The target is a response regulator receiver domain-containing protein from Hyphomicrobiales: MKSPILIVEDDTAVRDSLRMVLEIYGYAVEVFASGEALLTYKNLGGSRCVILDVNLPGASGLETLARMHAEKIAIPAIVVSGRANRDARAQAEKLKALAFFDKPIDIDALLTTLHALGT

The starting design is a 63-residue minibinder: SSSEEEEEARRRRRELLKELLKRLVQAYLEARASGEGDDEEIEGLAEAIETVYNPYMKELKQN

Predicted complex (target, then binder):
Amino acid sequence: MKSPILIVEDDTAVRDSLRMVLEIYGYAVEVFASGEALLTYKNLGGSRCVILDVNLPGASGLETLARMHAEKIAIPAIVVSGRANRDARAQAEKLKALAFFDKPIDIDALLTTLHALGT
Amino acid sequence: SSSEEEEEARRRRRELLKELLKRLVQAYLEARASGEGDDEEIEGLAEAIETVYNPYMKELKQN
């Protein structure tokens, strides 16, 4: 009955690898290949946190986060981006993301961030 | 007792499994980010991740 961590990543193998490590560390996880799929998830607002890749098919992860704010969905967001993307980092800060990671994600840092959310 | 030793051994295995999977996933993500210069390494890491995750996690969740 735990609120899930949501992962939005279009690369199936990357998405599955992240899911597996979070699950073995005890997190409930739901995965999505696009921002559009995420936004149709009925338990989105009741979820623990969302991990959003900036580079997605269709709307970017930042566009997706902006839509969540417009719909008053205020769950914590962790933004993940390709190398040294200062514009994406600035936008994520403006949208009040909990954290911003460059790829490849530092799994220890990710787990530390999730642990800090508590419960 | 031997029951307490068995519980501790299972706990140690679970902690080692978690650490191993974390390291494999980290290495996998790093290899993916470096480009396509070494497809064999990437495939081997993906296989190792499944080998650690599938049988042991399935068995632990059922018990």

All structures and outcomes here are computed predictions about the binding interface, not measurements.

The binder's first helix lays Leu21, Val25 and Leu29 across a hydrophobic patch formed by target Val14, Met20, Val21, Ile24 and Ile107. Binder Lys22 and Arg32 form salt bridges with target Asp108 and Asp11, respectively. From the second helix, Tyr53 and Met57 reach target Met20, Glu23 and Ile24. This design is the current lead until a mutant betters it.

Binder Lys18 lies against target Ile24 and Tyr25, and binder Ala33 against target Pro104. Does a mutant with valine in place of Lys18 and glycine in place of Ala33 improve binding? No, a regression is predicted. Val18 loses a backbone hydrogen bond to target Tyr25, and Gly33 lacks the methyl group that met the proline. Either loss could matter.

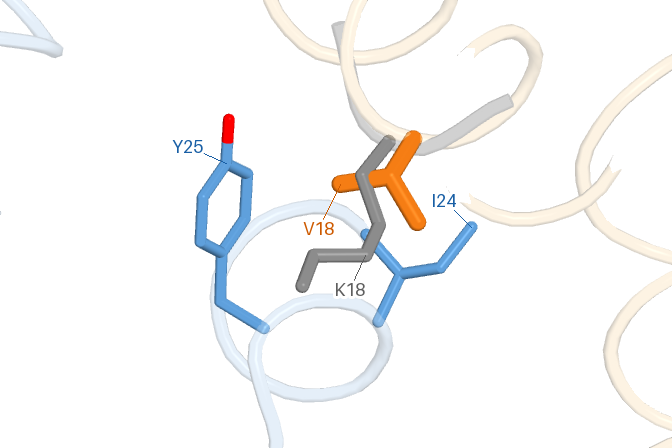
Valine in place of Lys18 beside target Ile24 and Tyr25, with the old side chain gray, the new one orange and target residues blue. These views use one predicted model apiece and draw its polar contacts as dashes; the text counts only contacts that most of the models share.

Binder Lys22 pairs with target Asp108, while Glu30 meets target Pro104 and Ile49 grazes target Ser17 and Met20. Should I expect asparagine in place of Lys22, proline in place of Glu30 and leucine in place of Ile49 to boost binding? No, expect a steep decline. No reliable pose emerges. Asparagine cannot make the salt bridge, and proline may distort the helix.

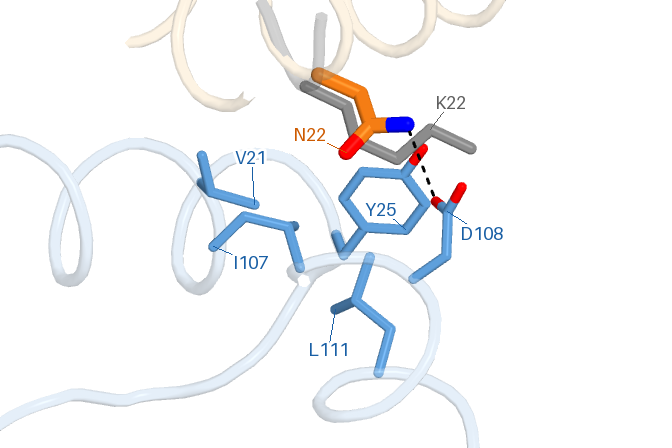
Asparagine in place of Lys22, near target Tyr25, Ile107 and Asp108.

Binder Gln26 hydrogen-bonds to the target backbone at Ile105 and Ile107, and binder Leu29 covers target Val14 and Ile107. Does glutamate in place of both Gln26 and Leu29 disrupt association? No, predicted association is about the same. However, the binder sits differently and neither glutamate holds a contact, so this says little about their fit at the original site.

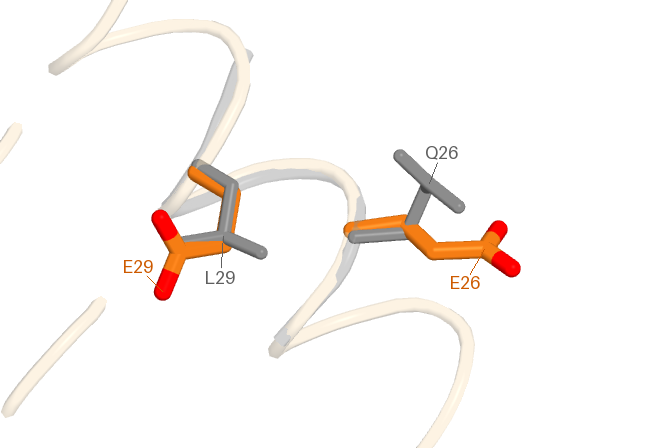
Glutamate in place of Gln26 and Leu29, with the old binder laid onto the new pose.

Binder Lys18 touches target Ile24 and Tyr25, while Gly37, in the binder's loop, has no lasting contact. Is a mutant with glutamine in place of Lys18 and alanine in place of Gly37 an improvement? Yes, predicted binding improves, and it becomes the current lead. Gln18 adds a hydrogen bond to the backbone of target Ile24, and alanine may stiffen the loop, but their shares cannot be separated.

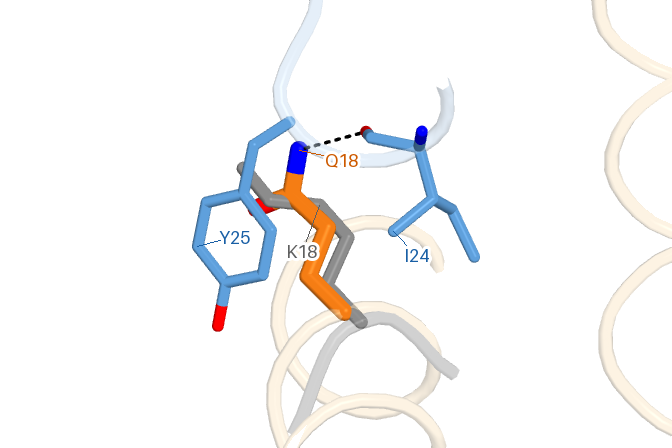
Glutamine in place of Lys18, beside target Ile24 and Tyr25.

Binder Lys22, Gln26 and Tyr53 make polar links to target Asp108, the Ile105 and Ile107 backbone, and Glu23, respectively. Should I expect a boost from isoleucine in place of Lys22, leucine in place of Gln26 and valine in place of Tyr53? No, expect much weaker binding. The pose is uncertain, plausibly because these nonpolar side chains can make none of those links.

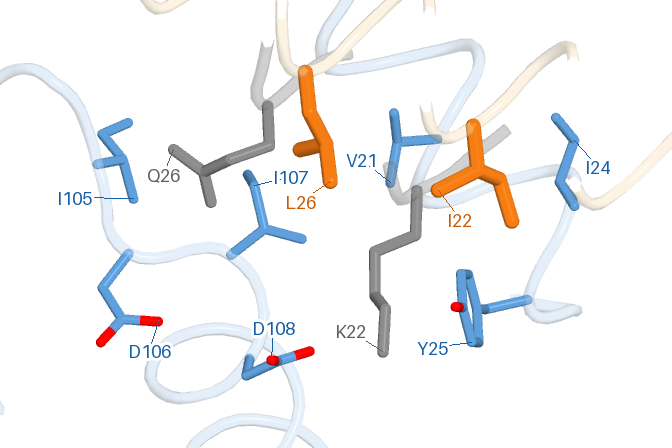
Isoleucine in place of Lys22 and leucine in place of Gln26, near target Tyr25, Ile107 and Asp108.

Binder Gln18 and Tyr56 both hydrogen-bond to the backbone of target Ile24. Do glutamate in place of Gln18 and phenylalanine in place of Tyr56 disrupt association? No, modelled association is essentially unaffected. Both bonds go but the packing stays, and binder Tyr53 gains contact with Ile24, suggesting that these bonds are dispensable.

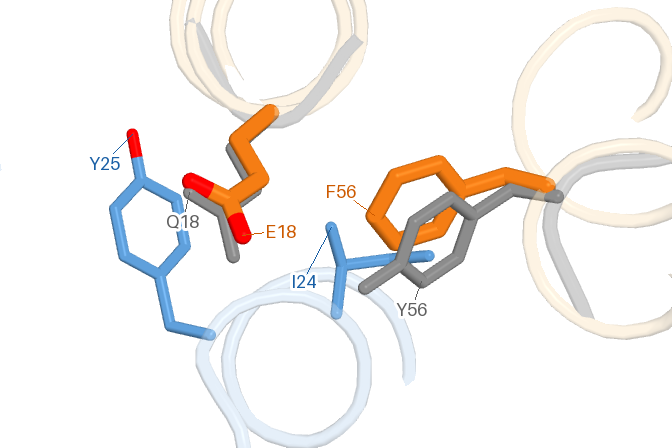
Glutamate in place of Gln18 and phenylalanine in place of Tyr56, beside target Ile24 and Tyr25.

Binder Leu21 rests on target Met20 and Ile24, and binder Val25 on target Ser17, Val21 and Ile107. Do lysine in place of Leu21 and threonine in place of Val25 improve binding? No, the prediction is a regression. The binder takes another pose with neither residue engaged, probably because charge and polarity suit this greasy patch poorly.

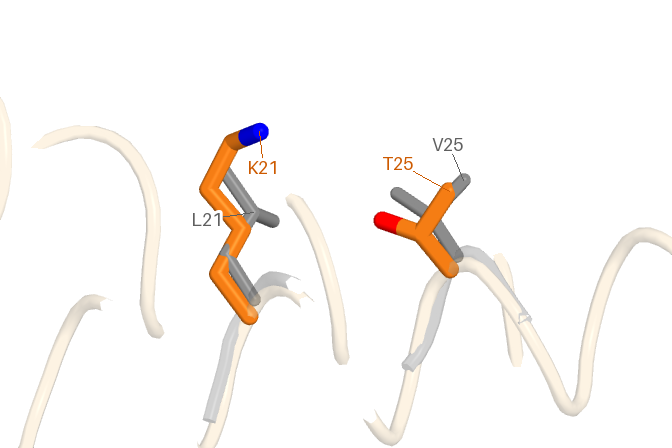
Lysine in place of Leu21 and threonine in place of Val25, with the old binder laid onto the new pose.

Binder Gln18 contacts target Ile24 and Tyr25, binder Glu19 brushes that tyrosine, and binder Tyr28 covers target Ala13 and Ser17. Should I expect arginine in place of both Gln18 and Tyr28, with tyrosine in place of Glu19, to boost binding? No, expect a decline. Arg18 loses the backbone hydrogen bond to target Tyr25, Arg28 trades packing on target Ser17 for a hydrogen bond, and Tyr19 stays peripheral. Either arginine may be responsible.

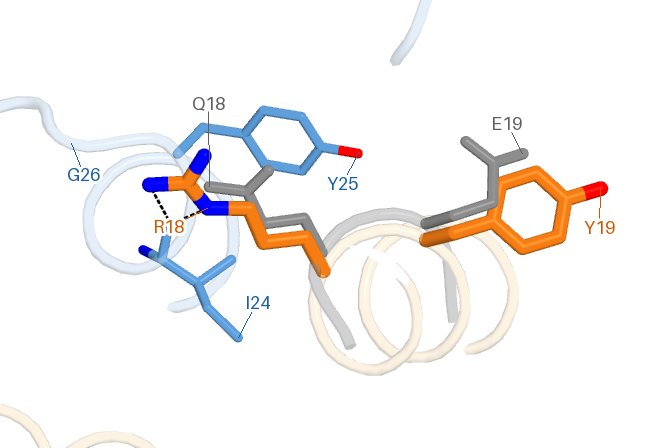
Arginine in place of Gln18 and tyrosine in place of Glu19, near target Ile24, Tyr25 and Gly26.

Binder Gln26 bonds to the target backbone at Ile105 and Ile107, while binder Asp39 has no regular partner. Do asparagine in place of Gln26 and lysine in place of Asp39 disrupt association? No, association is predicted to strengthen, and this mutant becomes the current lead. The shorter Asn26 keeps the bond to target Ile107 and exchanges Ile105 for Asp108, while binder Leu29 picks up contact with target Ile107. A closer fit may explain the gain, though Lys39 could contribute.

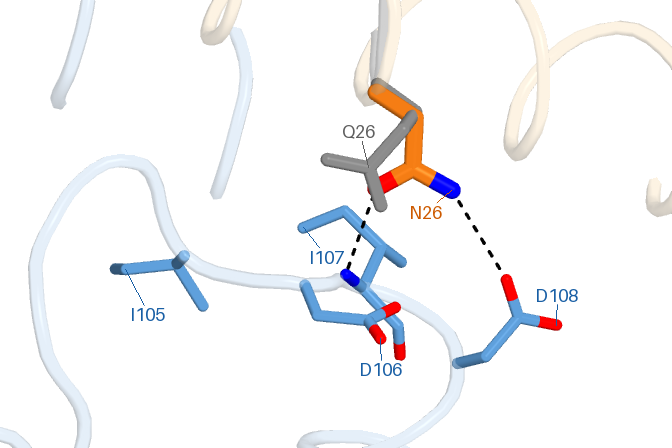
Asparagine in place of Gln26, beside target Ile105 through Asp108.

Binder Leu21 now touches target Met20, Val21 and Ile24, and binder Asn26 bonds to target Ile107 and Asp108. Is a mutant with lysine in place of Leu21 and glutamine in place of Asn26 an improvement? No, predicted binding falls sharply. The pose changes and both positions disengage. Glutamine fitted here earlier, so suspicion falls mainly on a lysine facing hydrophobic residues.

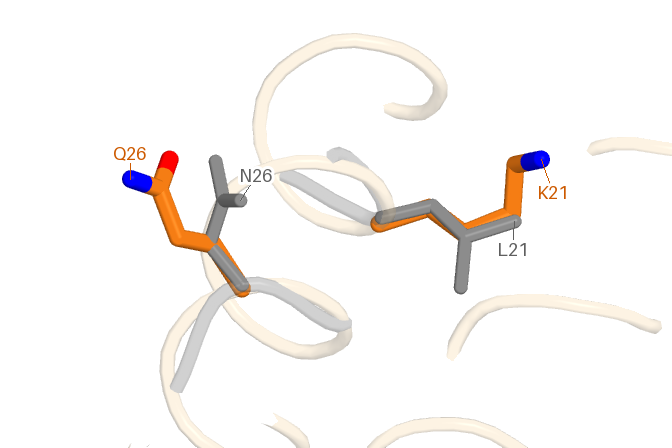
Lysine in place of Leu21 and glutamine in place of Asn26, with the old binder laid onto the new pose.

Binder Leu21 and Leu29 sit on the hydrophobic patch, and Glu30 skims target Pro104. Should I expect tyrosine in place of both leucines and leucine in place of Glu30 to boost binding? No, expect a large decline. Tyr21 and Leu30 keep the old contacts, and Tyr29 adds hydrogen bonds to target Val14, Ser17 and Leu18. Yet binder Val25 and Tyr28 each lose some packing, so the rings may crowd the interface.

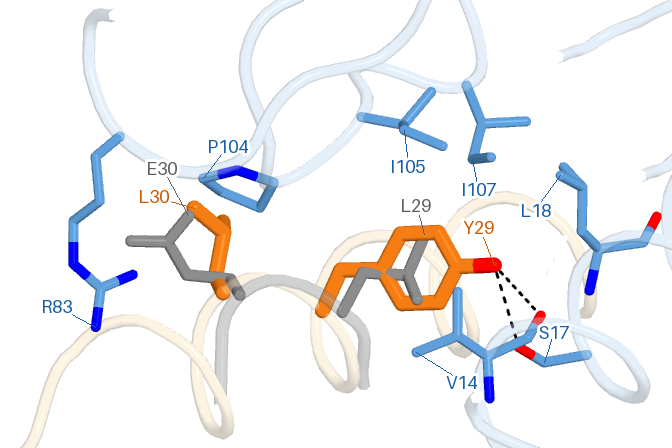
Tyrosine in place of Leu29 and leucine in place of Glu30, near target Val14, Ser17, Pro104 and Ile107.

Binder Leu21 spans target Met20, Val21 and Ile24, binder Tyr56 meets that isoleucine, and binder Leu16 holds no contact. Do glutamate in place of Leu16 and alanine in place of both Leu21 and Tyr56 disrupt association? No, computed association improves, making this the current lead. Both alanines touch target Ile24, while binder Ile49 gains target Met20 and binder Tyr53 gains target Ile24. Smaller side chains may let the second helix settle closer, though no single mutation can be credited.

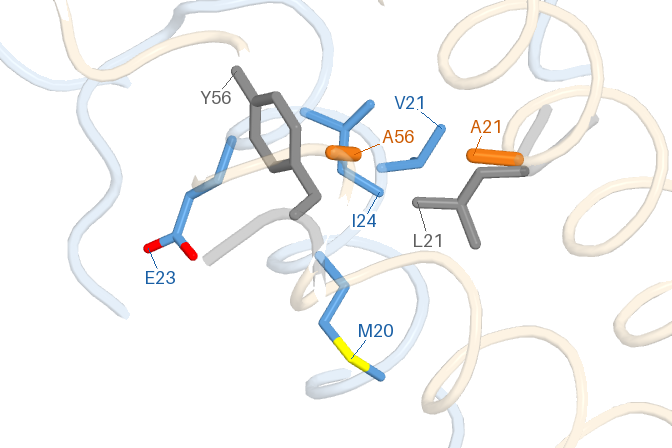
Alanine in place of Leu21 and Tyr56, near target Met20, Val21, Glu23 and Ile24.

Binder Tyr28 lies over target Ala13 and Ser17, and binder Ala33 over target Pro104. Do histidine in place of Tyr28 and glutamate in place of Ala33 improve binding? No, a large regression is predicted. His28 meets target Ala13 and Val14, while Glu33 only grazes target Arg83 and Lys103. Binder Gln18 also loses its hydrogen bonds, suggesting a disturbance along the helix.

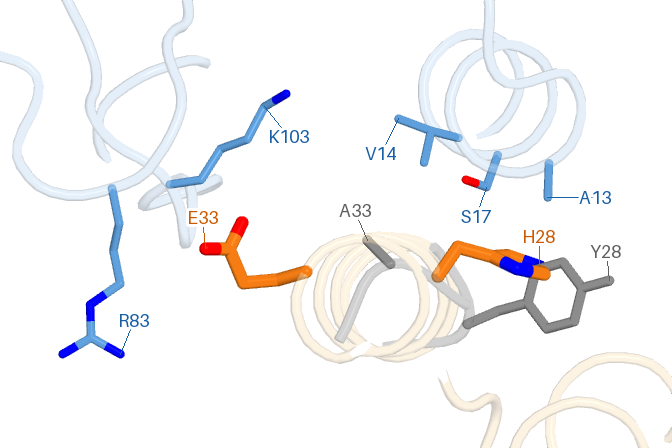
Histidine in place of Tyr28 and glutamate in place of Ala33 near target Ala13, Val14, Arg83 and Lys103, with the old binder laid onto the new pose.

Binder Ala33 and Leu60 touch target Pro104 and Ile24, respectively. Should I expect a boost from glutamate in place of Ala33 and lysine in place of Leu60? No, expect far weaker binding. The binder cannot be placed with confidence, perhaps because both mutations put charges at nonpolar contacts.

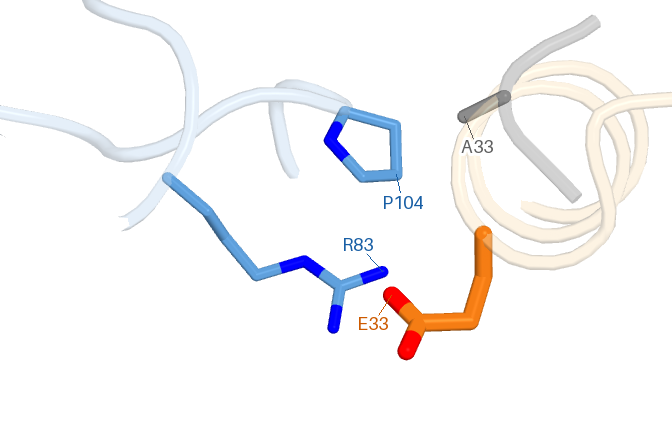
Glutamate in place of Ala33 near target Arg83 and Pro104, with the mutant laid onto the earlier pose.

Binder Gln18 and Leu60 both lean on target Ile24. Do tyrosine in place of Gln18 and serine in place of Leu60 disrupt association? Yes, severe disruption is predicted. Added bulk at one position or lost hydrophobic cover at the other could be the cause, but there is no dependable pose to tell.

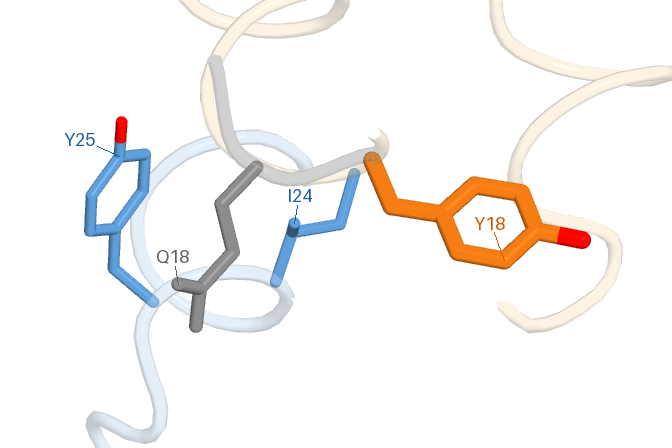
Tyrosine in place of Gln18 near target Ile24 and Tyr25, with the mutant laid onto the earlier pose.

Binder Tyr28 covers target Ala13 and Ser17, while binder Glu30 brushes target Pro104 and Leu60 meets target Ile24. Is a mutant with histidine in place of Tyr28, alanine in place of Glu30 and lysine in place of Leu60 an improvement? No, predicted binding is far worse. His28 keeps its neighbours, but the pose shifts, Ala30 and Lys60 disengage, and binder Gln18 loses its hydrogen bonds. A loosened hold around target Ile24 is a plausible cause.

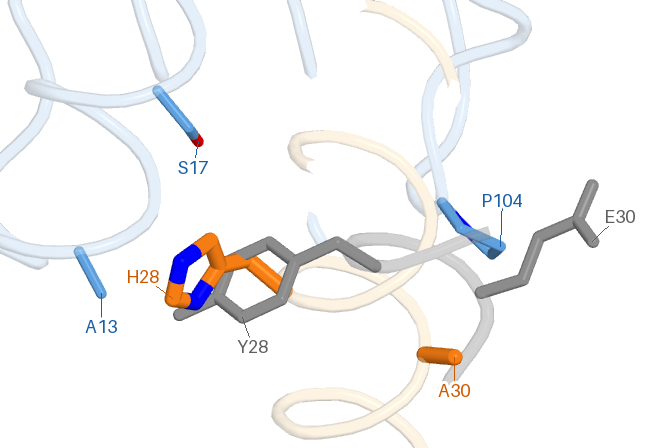
Histidine in place of Tyr28 and alanine in place of Glu30, near target Ala13, Ser17 and Pro104.

Binder Tyr28, Ala33 and Leu60 rest on target Ala13 and Ser17, Pro104, and Ile24, in that order. Should I expect histidine in place of Tyr28, glutamate in place of Ala33 and lysine in place of Leu60 to boost binding? No, expect a steep decline. In a shifted pose, His28 meets target Ala13 and Val14, Glu33 moves to target Gly82 and Lys103, and Lys60 finds no partner. The new contacts apparently cannot replace the old.

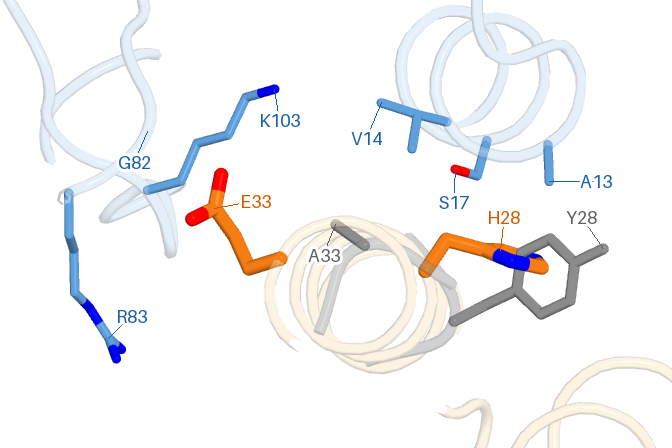
Histidine in place of Tyr28 and glutamate in place of Ala33 near target Ala13, Val14, Gly82 and Lys103, with the old binder laid onto the new pose.

Binder Glu30 just reaches target Pro104, and binder Glu50 lies against target Met20. Do alanine in place of Glu30 and lysine in place of Glu50 disrupt association? No, predicted association is about unchanged. Both contacts persist, probably because the first is marginal and the second needs only a stretch of carbon chain.

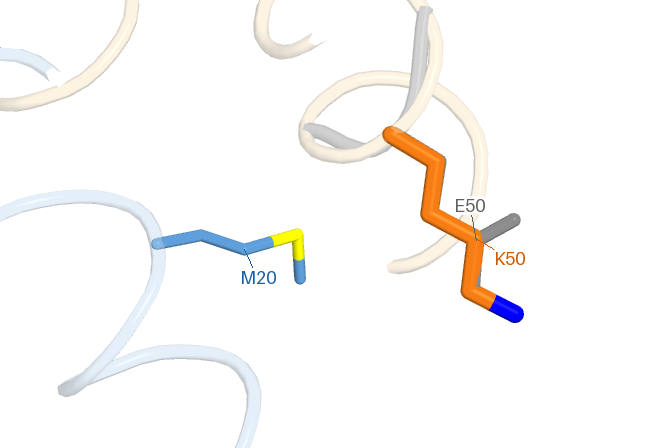
Lysine in place of Glu50, beside target Met20.

Binder Gln18 bonds to the backbone of target Ile24, a residue that binder Ala56 also touches. Do lysine in place of Gln18 and phenylalanine in place of Ala56 improve binding? No, modelled binding is neither better nor worse. Both still touch the isoleucine, though that bond goes. Binder Met57 loses target Ile24 while Tyr53 gains packing on target Glu23, so the changes may balance.

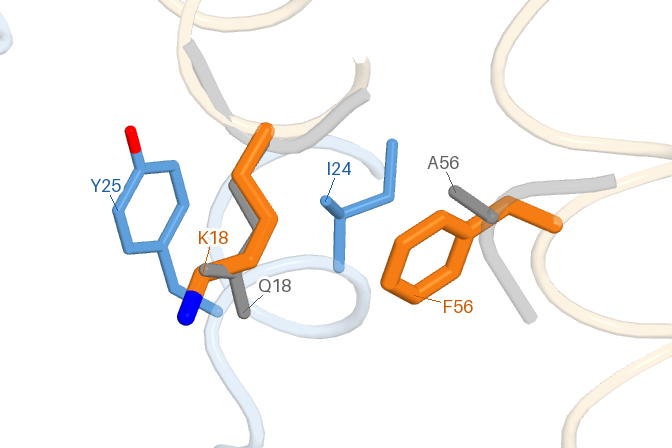
Lysine in place of Gln18 and phenylalanine in place of Ala56, beside target Ile24 and Tyr25.

The best design overall carries forward Glu16, Gln18, Ala21, Asn26, Ala37, Lys39 and Ala56. Its interface is confidently modelled, and its predicted binding is far better than at the start: SSSEEEEEARRRRREELQELAKRLVNAYLEARASGEADKEEIEGLAEAIETVYNPAMKELKQN

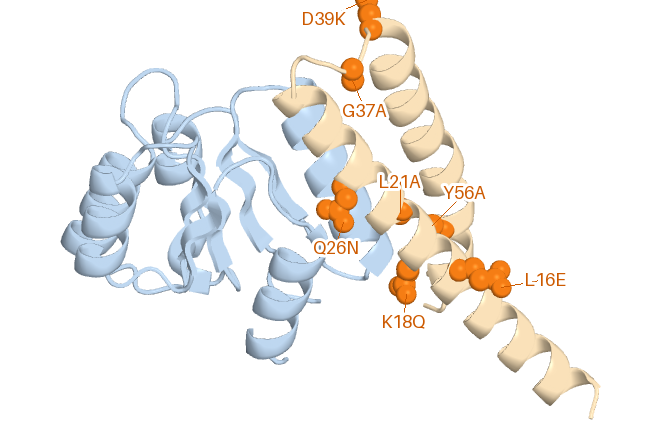
The final complex, with the target pale blue, the binder pale orange and side chains that differ from the start as orange spheres.

What, then, does this target want from a binder? The predictions favor nonpolar cover for its hydrophobic patch: binder Val25 and Leu29 over target Val14, Val21 and Ile107, and binder Ala21, Ile49, Tyr53, Met57 and Leu60 around target Met20 and Ile24. They also favor keeping binder Tyr28 on target Ala13 and Ser17, and the small binder Ala33 on target Pro104.

Around that core, the favored side chains are polar. Binder Lys22 and Arg32 face target Asp108 and Asp11, binder Asn26 bonds to target Ile107 and Asp108, and binder Tyr53 bonds to target Arg19 and Glu23. Binder position 18 suits glutamine, with glutamate or lysine comparable in the combinations tried, while positions 50 and 56 show some latitude.

The predictions disfavor lysine at binder position 21 or 60, glutamate at 33, proline within the first helix, tyrosines together at 21 and 29, and nonpolar replacements for the polar anchors. Every mutant carries several mutations, so each of these single-position preferences remains an inference.